The target is an HxlR family transcriptional regulator from Flavobacteriaceae.

Target sequence: MSLIGTKWKPLILFHLLEGGLRSGVLQKKILGISNKMFTQTVRELEKDGLITRTVFPVVPPKVEYRLSPRGKSLEAILRSLDKWGLEDCKK

Starting minibinder sequence: SKKKEKRVLKNGVKAFRRGMNIALNNGFTREEFELIQGIMILIFAKRIKKFSKKVRKKLLKEFKKHAQEIFDETIKKKEAQ

Structure prediction before any mutation:
């Protein structure tokens, strides 16, 4: 899969590394993404088992996205690599 | 400076290669490799923000080229297993 075809998935996962975000907040962090593309991408990530969607029982309904346990395993690897790269750059 | 530019690129490529090897050793799917590649490009892009726009464009292009070469090598190893 080319980088062009997976542009939005990495961006969504990247922003969820810091914790769960409300749907509207998450979408606003990704400049240029349409409502249709955002909805499609989070559904794909949910189907992939990398994020979870929580609907809070309030009016109007509030939706939050968060990394799943599988998604957090990717985070752990990426944080380990990021720390190592930063330490090399300090030298 | 050009010395700092070369160092940040070298270190970024080294980190990317290490990440691909870790993913290979942990049995990640091709789709997961693609996600790691994309996220690491974003992390690299963040690390080079201290440089001018022209320098950032050059560095990002060079990083993406090396990352794709490493990605292709790693997938070839995975499929040979």
């Amino acid at each position: 899969m080319s980088l062009i075809g997976t542009k939005w998935k990495p961006l969504i996962l990247f922003h969820l590394l810091e914790g769960g975000l409300r749907s509207g907040v998450l979408q606003k962090k990704i400049l240029g993404i349409s409502n249709k593309m955002f909805t499609q991408t989070v559904r794909e990530l949910e189907k992939d088992g990398l994020i979870t969607r929580t609907v809070f029982p309030v009016v109007p309904p509030k939706v939050e996205y968060r990394l799943s346990p599988r998604g957090k395993s990717l985070e752990a690897i990426l944080r380990s690599l990021d720390k190592w790269g930063l330490e090399d750059c300090k030298k | 400076s050009k010395k700092k530019e070369k160092r940040v690129l070298k270190n970024g490529v080294k980190a990317f290669r290490r990440g691909m090897n870790i993913a290979l050793n942990n049995g990640f799917t091709r789709e997961e490799f693609e996600l790691i590649q994309g996220i690491m490009i974003l992390i690299f892009a963040k690390r080079i923000k201290k440089f001018s726009k022209k320098v950032r464009k050059k560095l990002l292009k060079e990083f993406k080229k090396h990352a794709q070469e490493i990605f292709d090598e790693t997938i070839k190893k995975k499929e040979a297993q």

All structures and binding effects described here come from computation, not from experiment.

## Candidate 1: I22->F

Carrying I22->F, the binder is predicted to hold the target about as well as the starting design, our first baseline. Either side chain reaches from the binder's first helix to target I77. The ring finds no new partner, and while binder M40 gains target L78, contacts with target W84 and K91 are lost. Isoleucine stays.

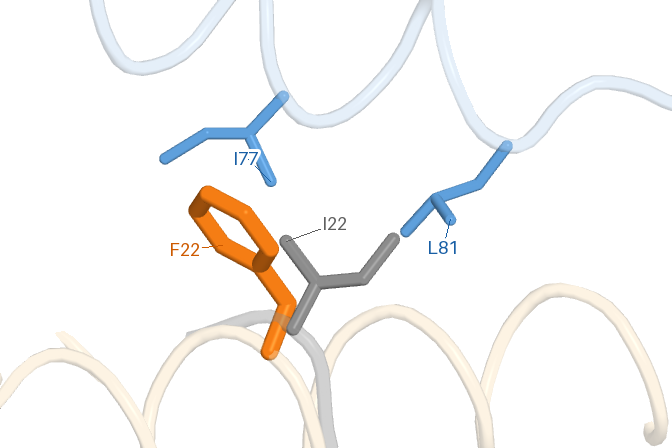
I22->F beside target I77 and L81, with the old side chain in gray, the new one in orange and target residues in blue. Dashes in these pictures mark polar contacts in a single prediction; the description keeps to bonds found in a majority of the models.

## Candidate 2: F28->H

Versus the baseline, the F28->H variant is predicted to be the stronger binder. In this binder loop, phenylalanine rests on target L74 and I77, whereas the smaller, more polar histidine keeps only L74. The benefit may come from repacking: despite some losses elsewhere, binder A15, I36 and I39 pick up target L81, I77 and F14, respectively. This becomes the baseline.

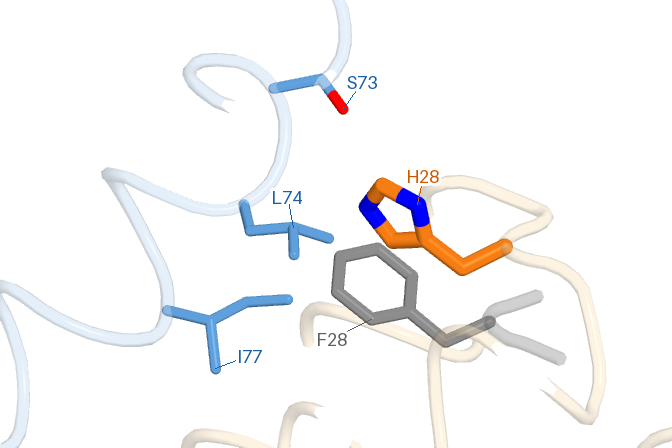
F28->H with target S73, L74 and I77.

## Candidate 3: H28->F and I39->F

For this binder, pairing H28->F with I39->F is predicted to hinder binding severely, and no reliable complex emerges. The first mutation simply restores the starting loop, so suspicion falls on the second. Binder I39, on the second helix, sits among target P10, L13, F14 and L78, where a rigid ring may not fit. Neither mutation is kept.

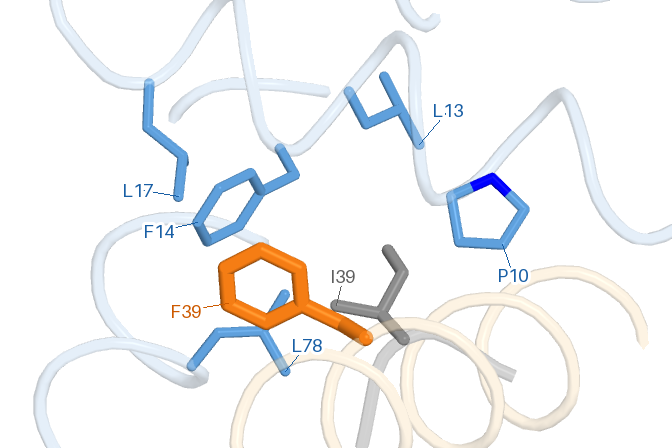
I39->F among target P10, L13, F14, L17 and L78.

## Candidate 4: G38->V and I39->M

Here's what G38->V and I39->M do to this binder: they leave predicted affinity about the same. Valine turns a glancing contact with target P10 into real packing. Methionine keeps target P10, L13 and L78 and trades F14 for L17, suggesting that a flexible hydrophobic chain can adapt to this pocket. The baseline stands.

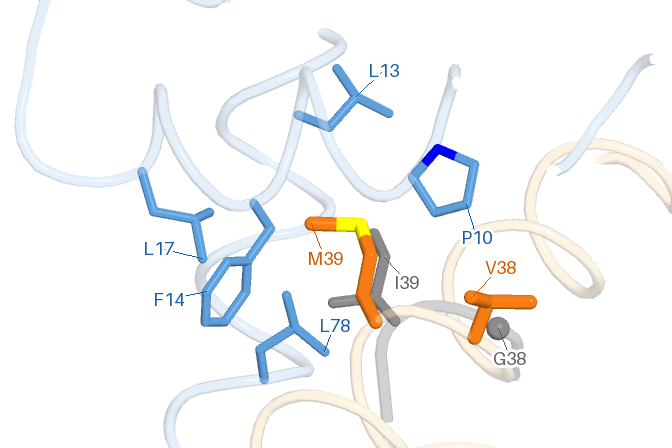
G38->V and I39->M with target P10, L13, F14, L17 and L78.

## Candidate 5: A23->E and L42->V

With A23->E and L42->V, the modelled interaction is far weaker than the baseline's, and the binder's placement becomes uncertain. Binder A23 had grazed target I77, while L42 lay against target P10, L11 and F14. A charge beside a hydrophobic surface could be costly, as could valine's shorter reach. Both are dropped.

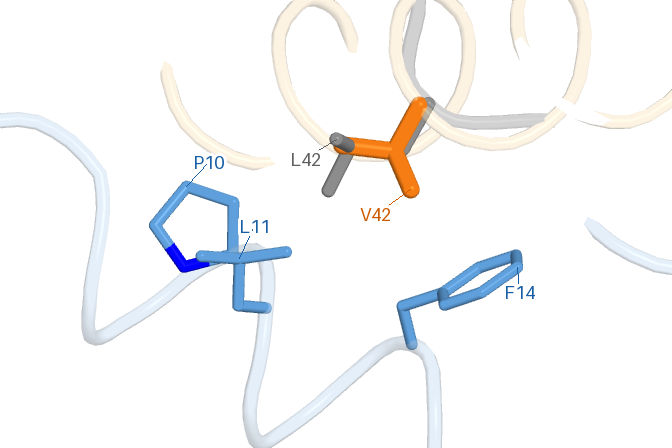
L42->V overlaid on the earlier design's pose, near target P10, L11 and F14.

## Candidate 6: N26->Q and I36->L

Against the baseline, the variant with N26->Q and I36->L is expected to be a much stronger binder. Binder Q26 just reaches target I77, where asparagine had no consistent partner. On the second helix, leucine keeps target I77 and exchanges L74 for L78. Binder M40 and I43 also gain target W84, and binder R18 regains target L81, though some other contacts go.

Leucine branches farther from the backbone than isoleucine, which may seat the helix better, but the effects of the two mutations can't be separated. Both enter the baseline.

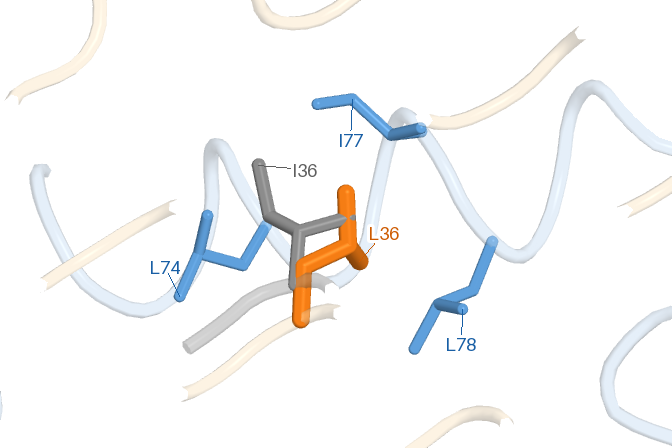
I36->L with target L74, I77 and L78.

## Candidate 7: M40->L

M40->L hinders predicted binding. On the binder's second helix, methionine spans target L78, L81 and W84. Leucine is also hydrophobic but shorter, and it loses L81, so reach seems to matter here. Methionine stays.

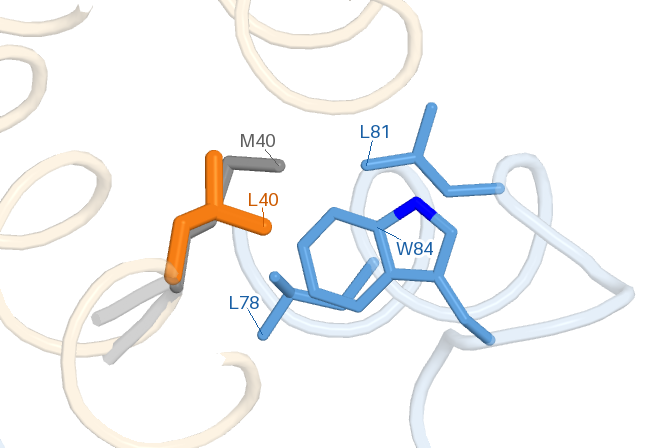
M40->L beside target L78, L81 and W84.

## Candidate 8: V8->I

What does V8->I do? It keeps computed affinity essentially unchanged. Neither residue at this first-helix position makes lasting contact with the target, so the extra carbon presumably has nothing to work with. The baseline is retained.

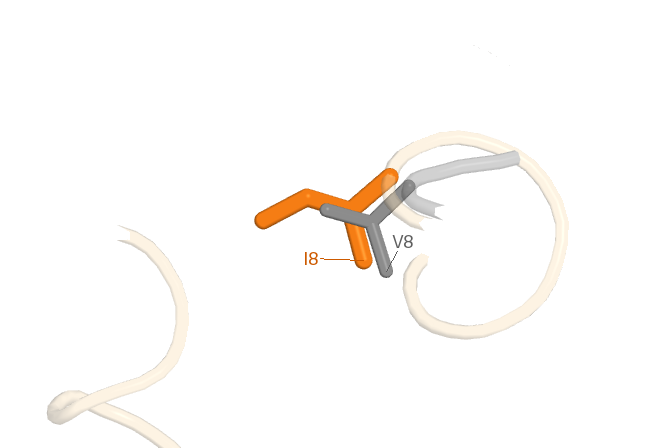
V8->I, with no target residue close enough to draw.

## Candidate 9: L35->V and L42->Y

Carrying L35->V and L42->Y, the binder forms a predicted interaction that roughly matches the baseline's. Both second-helix positions let go of target P10. Valine also loses target K9 but keeps L13, while tyrosine holds target L11 and F14. Closer packing of binder H28 against target L74 may help compensate. Neither mutation is adopted.

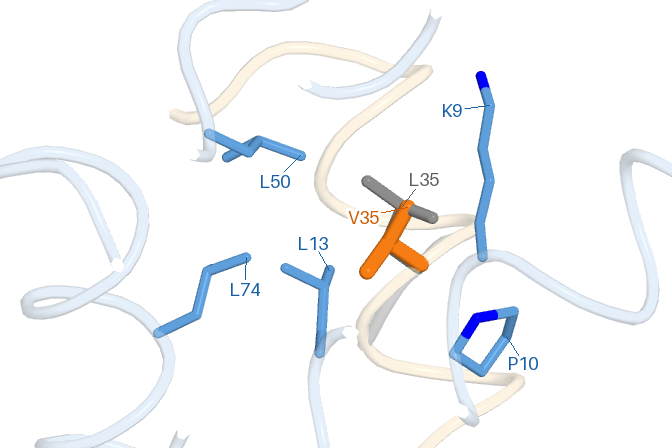
L35->V with target K9, P10, L13, L50 and L74.

## Candidate 10: E31->W

Next to the baseline, the E31->W variant is predicted to be a far weaker binder. Neither side chain at this second-helix position engages the target consistently, and binder K46 even gains target C89. The contacts don't explain the drop. Glutamate stays.

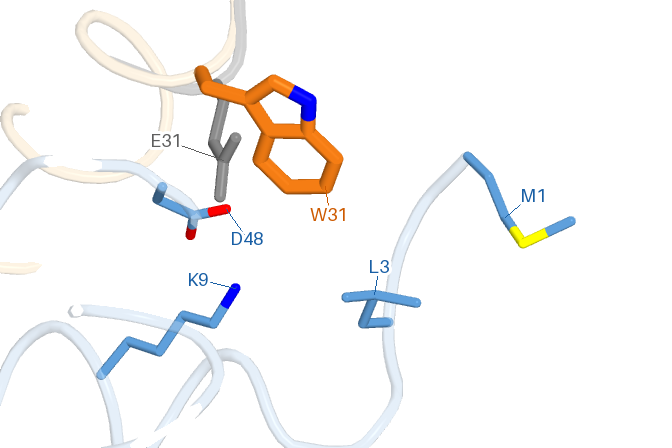
E31->W with target M1, L3, K9 and D48.

## Candidate 11: F44->L and R47->M

For this binder, F44->L with R47->M greatly hinders modelled binding. Both original residues lean on target W84, and binder R47 also hydrogen-bonds to the backbone of target K83 and forms a salt bridge with target D88. Leucine falls out of contact, while methionine moves to target G85 and C89 and cannot replace those polar links. Either loss could matter, and the pair is discarded.

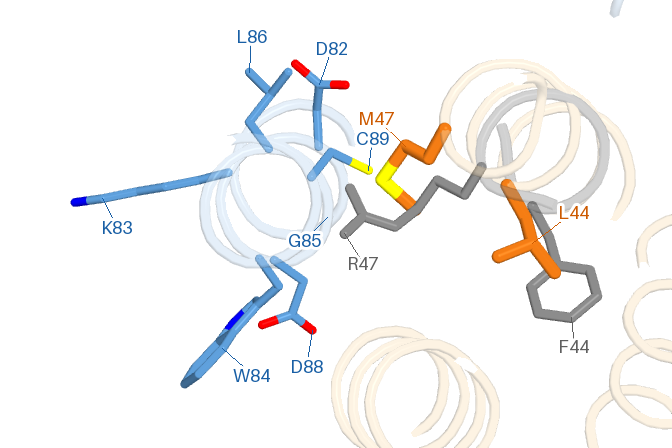
F44->L and R47->M near target K83, W84, G85, D88 and C89.

## Candidate 12: R18->N and E32->Y

Here's what R18->N and E32->Y do: they lower predicted affinity sharply, leaving no dependable bound structure. In the baseline, binder R18 lies against target L81, and binder E32 forms a salt bridge with target R70. Asparagine may be too short for the first job, and tyrosine lacks the charge for the second. Neither goes forward.

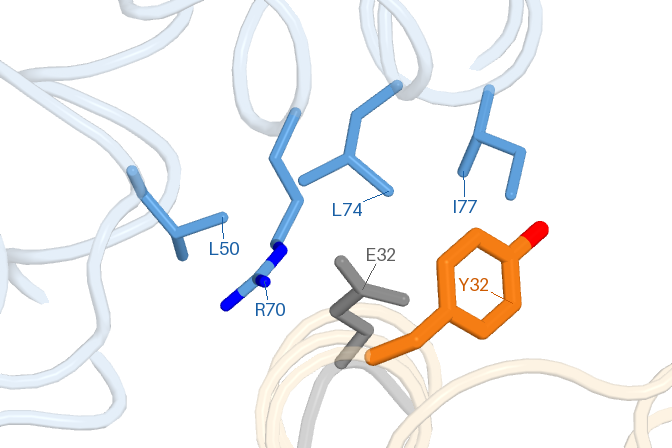
E32->Y with target L50, R70, L74 and I77.

## Candidate 13: E31->W and I39->F

With E31->W and I39->F, the computed interaction is far weaker than the baseline's, and the binder can't be placed with confidence. A ring may crowd the spot that binder I39 fills among target P10, L13 and L78. However, E31->W was very damaging alone, so phenylalanine's share is unclear. The baseline holds.

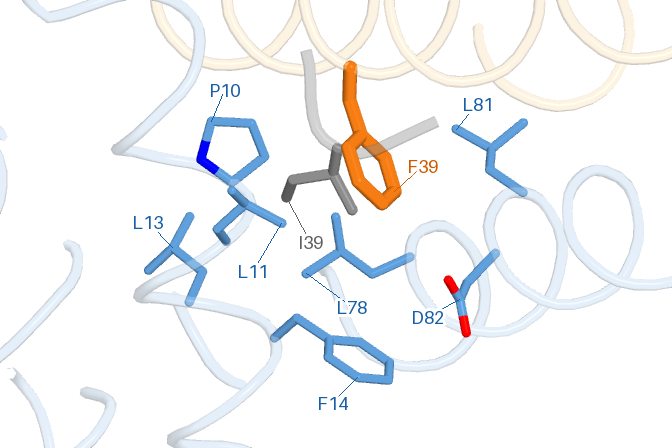
I39->F amid target P10, L11, L13, F14 and L78.

## Candidate 14: G19->I

Versus the baseline, the G19->I variant is expected to bind much more weakly, and its bound position is unresolved. Binder G19, on the first helix, skims target I77 and L81. Glycine has no side chain, so a bulky replacement probably props the surfaces apart. Glycine stays.

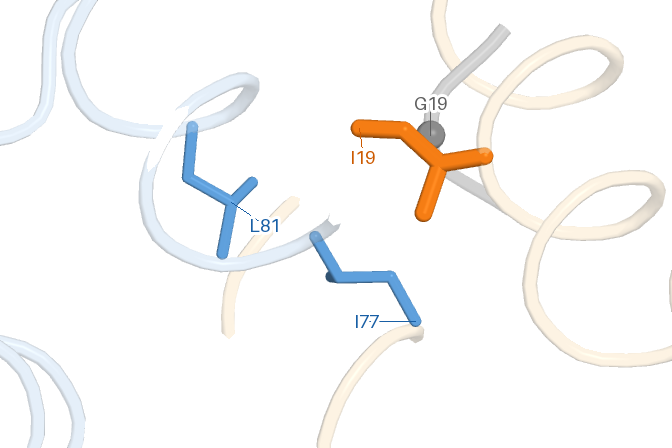
G19->I facing target I77 and L81.

## Candidate 15: R18->A and L36->D

Together, R18->A and L36->D are predicted to hinder binding severely, with no convincing complex. Alanine removes most of the side chain that met target L81. Aspartate puts a charge where leucine nestled against target I77 and L78, and burying it there is likely to be expensive. Either could contribute, and both are rejected.

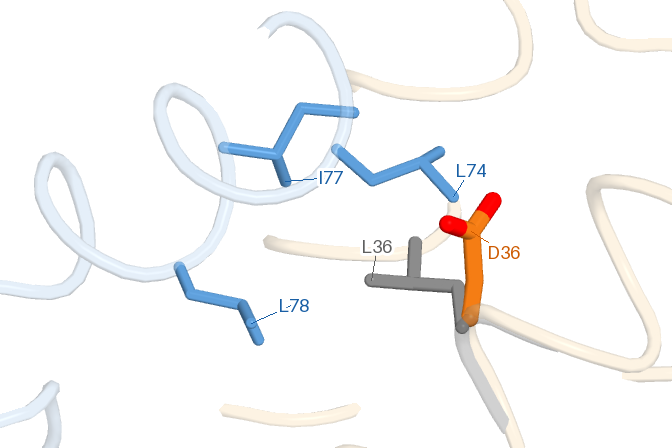
L36->D overlaid on the earlier design's pose, with target L74, I77 and L78.

## Candidate 16: E32->K

What does E32->K do to this binder? It lowers predicted affinity steeply, and no trustworthy binding arrangement remains. Binder E32 both rests against target R70 and pairs with its positive charge. Lysine probably turns that attraction into repulsion. Glutamate is kept.

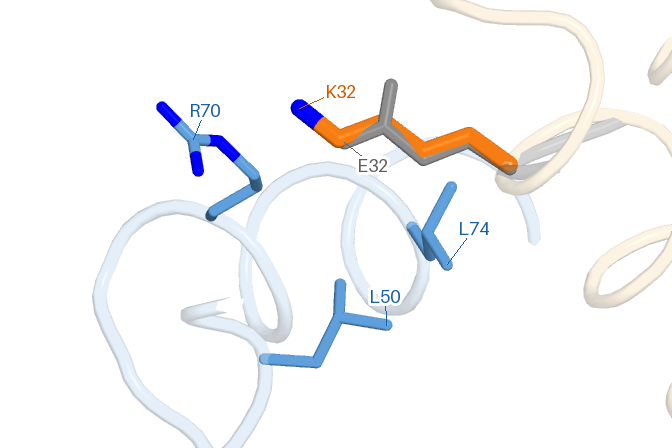
E32->K overlaid on the earlier design's pose, with target L50, R70 and L74.

## Candidate 17: G12->P and A15->L

Carrying G12->P and A15->L, the binder forms a much weaker predicted interaction than the baseline. Yet proline packs against target W84, which glycine only brushed, and leucine adds target L81 to alanine's contact with W84. The cause may lie beyond these contacts: proline lacks the backbone hydrogen-bond donor a helix relies on, and leucine could crowd the interface. Neither is retained.

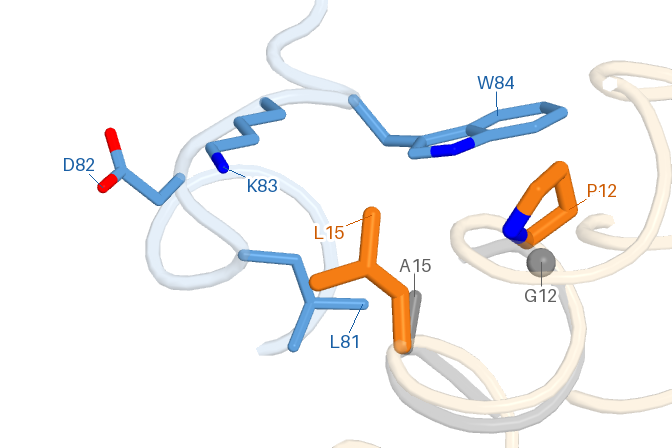
G12->P and A15->L beside target L81, D82, K83 and W84.

## Candidate 18: H28->I and R47->K

Compared with the baseline, the variant with H28->I and R47->K is predicted to be a far weaker binder. In the binder loop, light contact with target S73, L74 and I77 shrinks to L74 alone. Lysine keeps arginine's charge but pairs with target D82, giving up K83, W84 and D88.

Binder R18 also loses target L81, and binder M40 and I43 lose target W84. Either mutation may have shifted how the helices sit, and neither is kept.

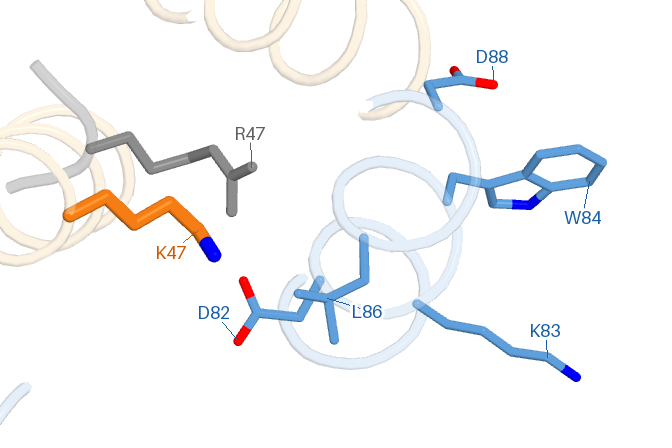
R47->K with target D82, K83, W84, L86 and D88.

## What this target wants

The best design is candidate 6, which carries N26->Q, F28->H and I36->L and is predicted to bind far better than the start.

Final sequence: SKKKEKRVLKNGVKAFRRGMNIALNQGHTREEFELLQGIMILIFAKRIKKFSKKVRKKLLKEFKKHAQEIFDETIKKKEAQ

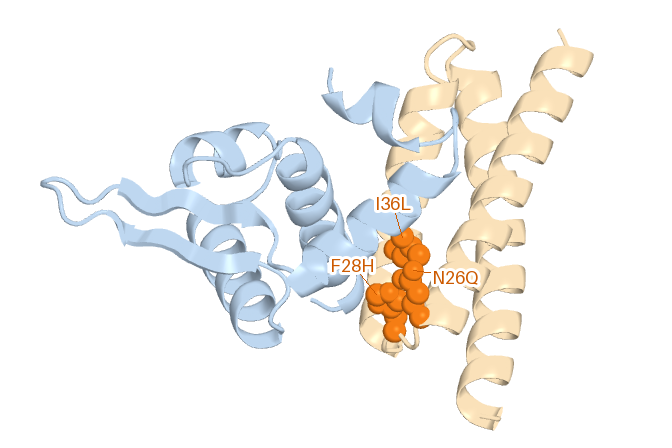
The whole final complex, with the target in pale blue, the binder in pale orange and side chains that differ from the start as orange spheres.

The predictions favor a hydrophobic stripe along the binder's second helix. Binder L35, I39 and L42 cover the target patch around P10, L13 and F14, and binder L36 meets target I77 and L78. Binder M40, I43 and F44 gather around target W84, with the longer methionine preferred over leucine at position 40. There is some latitude, since G38->V with I39->M and L35->V with L42->Y are both tolerated.

Charged binder residues flank that stripe. The favored arrangement has a negative E32 facing target R70, and an arginine at 47 linking target K83, W84 and D88, although position 47 is never varied alone. On the binder's first helix, A15, R18 and I22 add packing, and position 19 appears to need a very small residue. In the loop, histidine is preferred over phenylalanine at 28.

The predictions argue against a positive charge at binder position 32, bulk at 19 and tryptophan at 31. With less certainty, because they come in pairs with other mutations, they also discourage phenylalanine at 39, proline in the first helix and acidic side chains against the hydrophobic surface around target I77.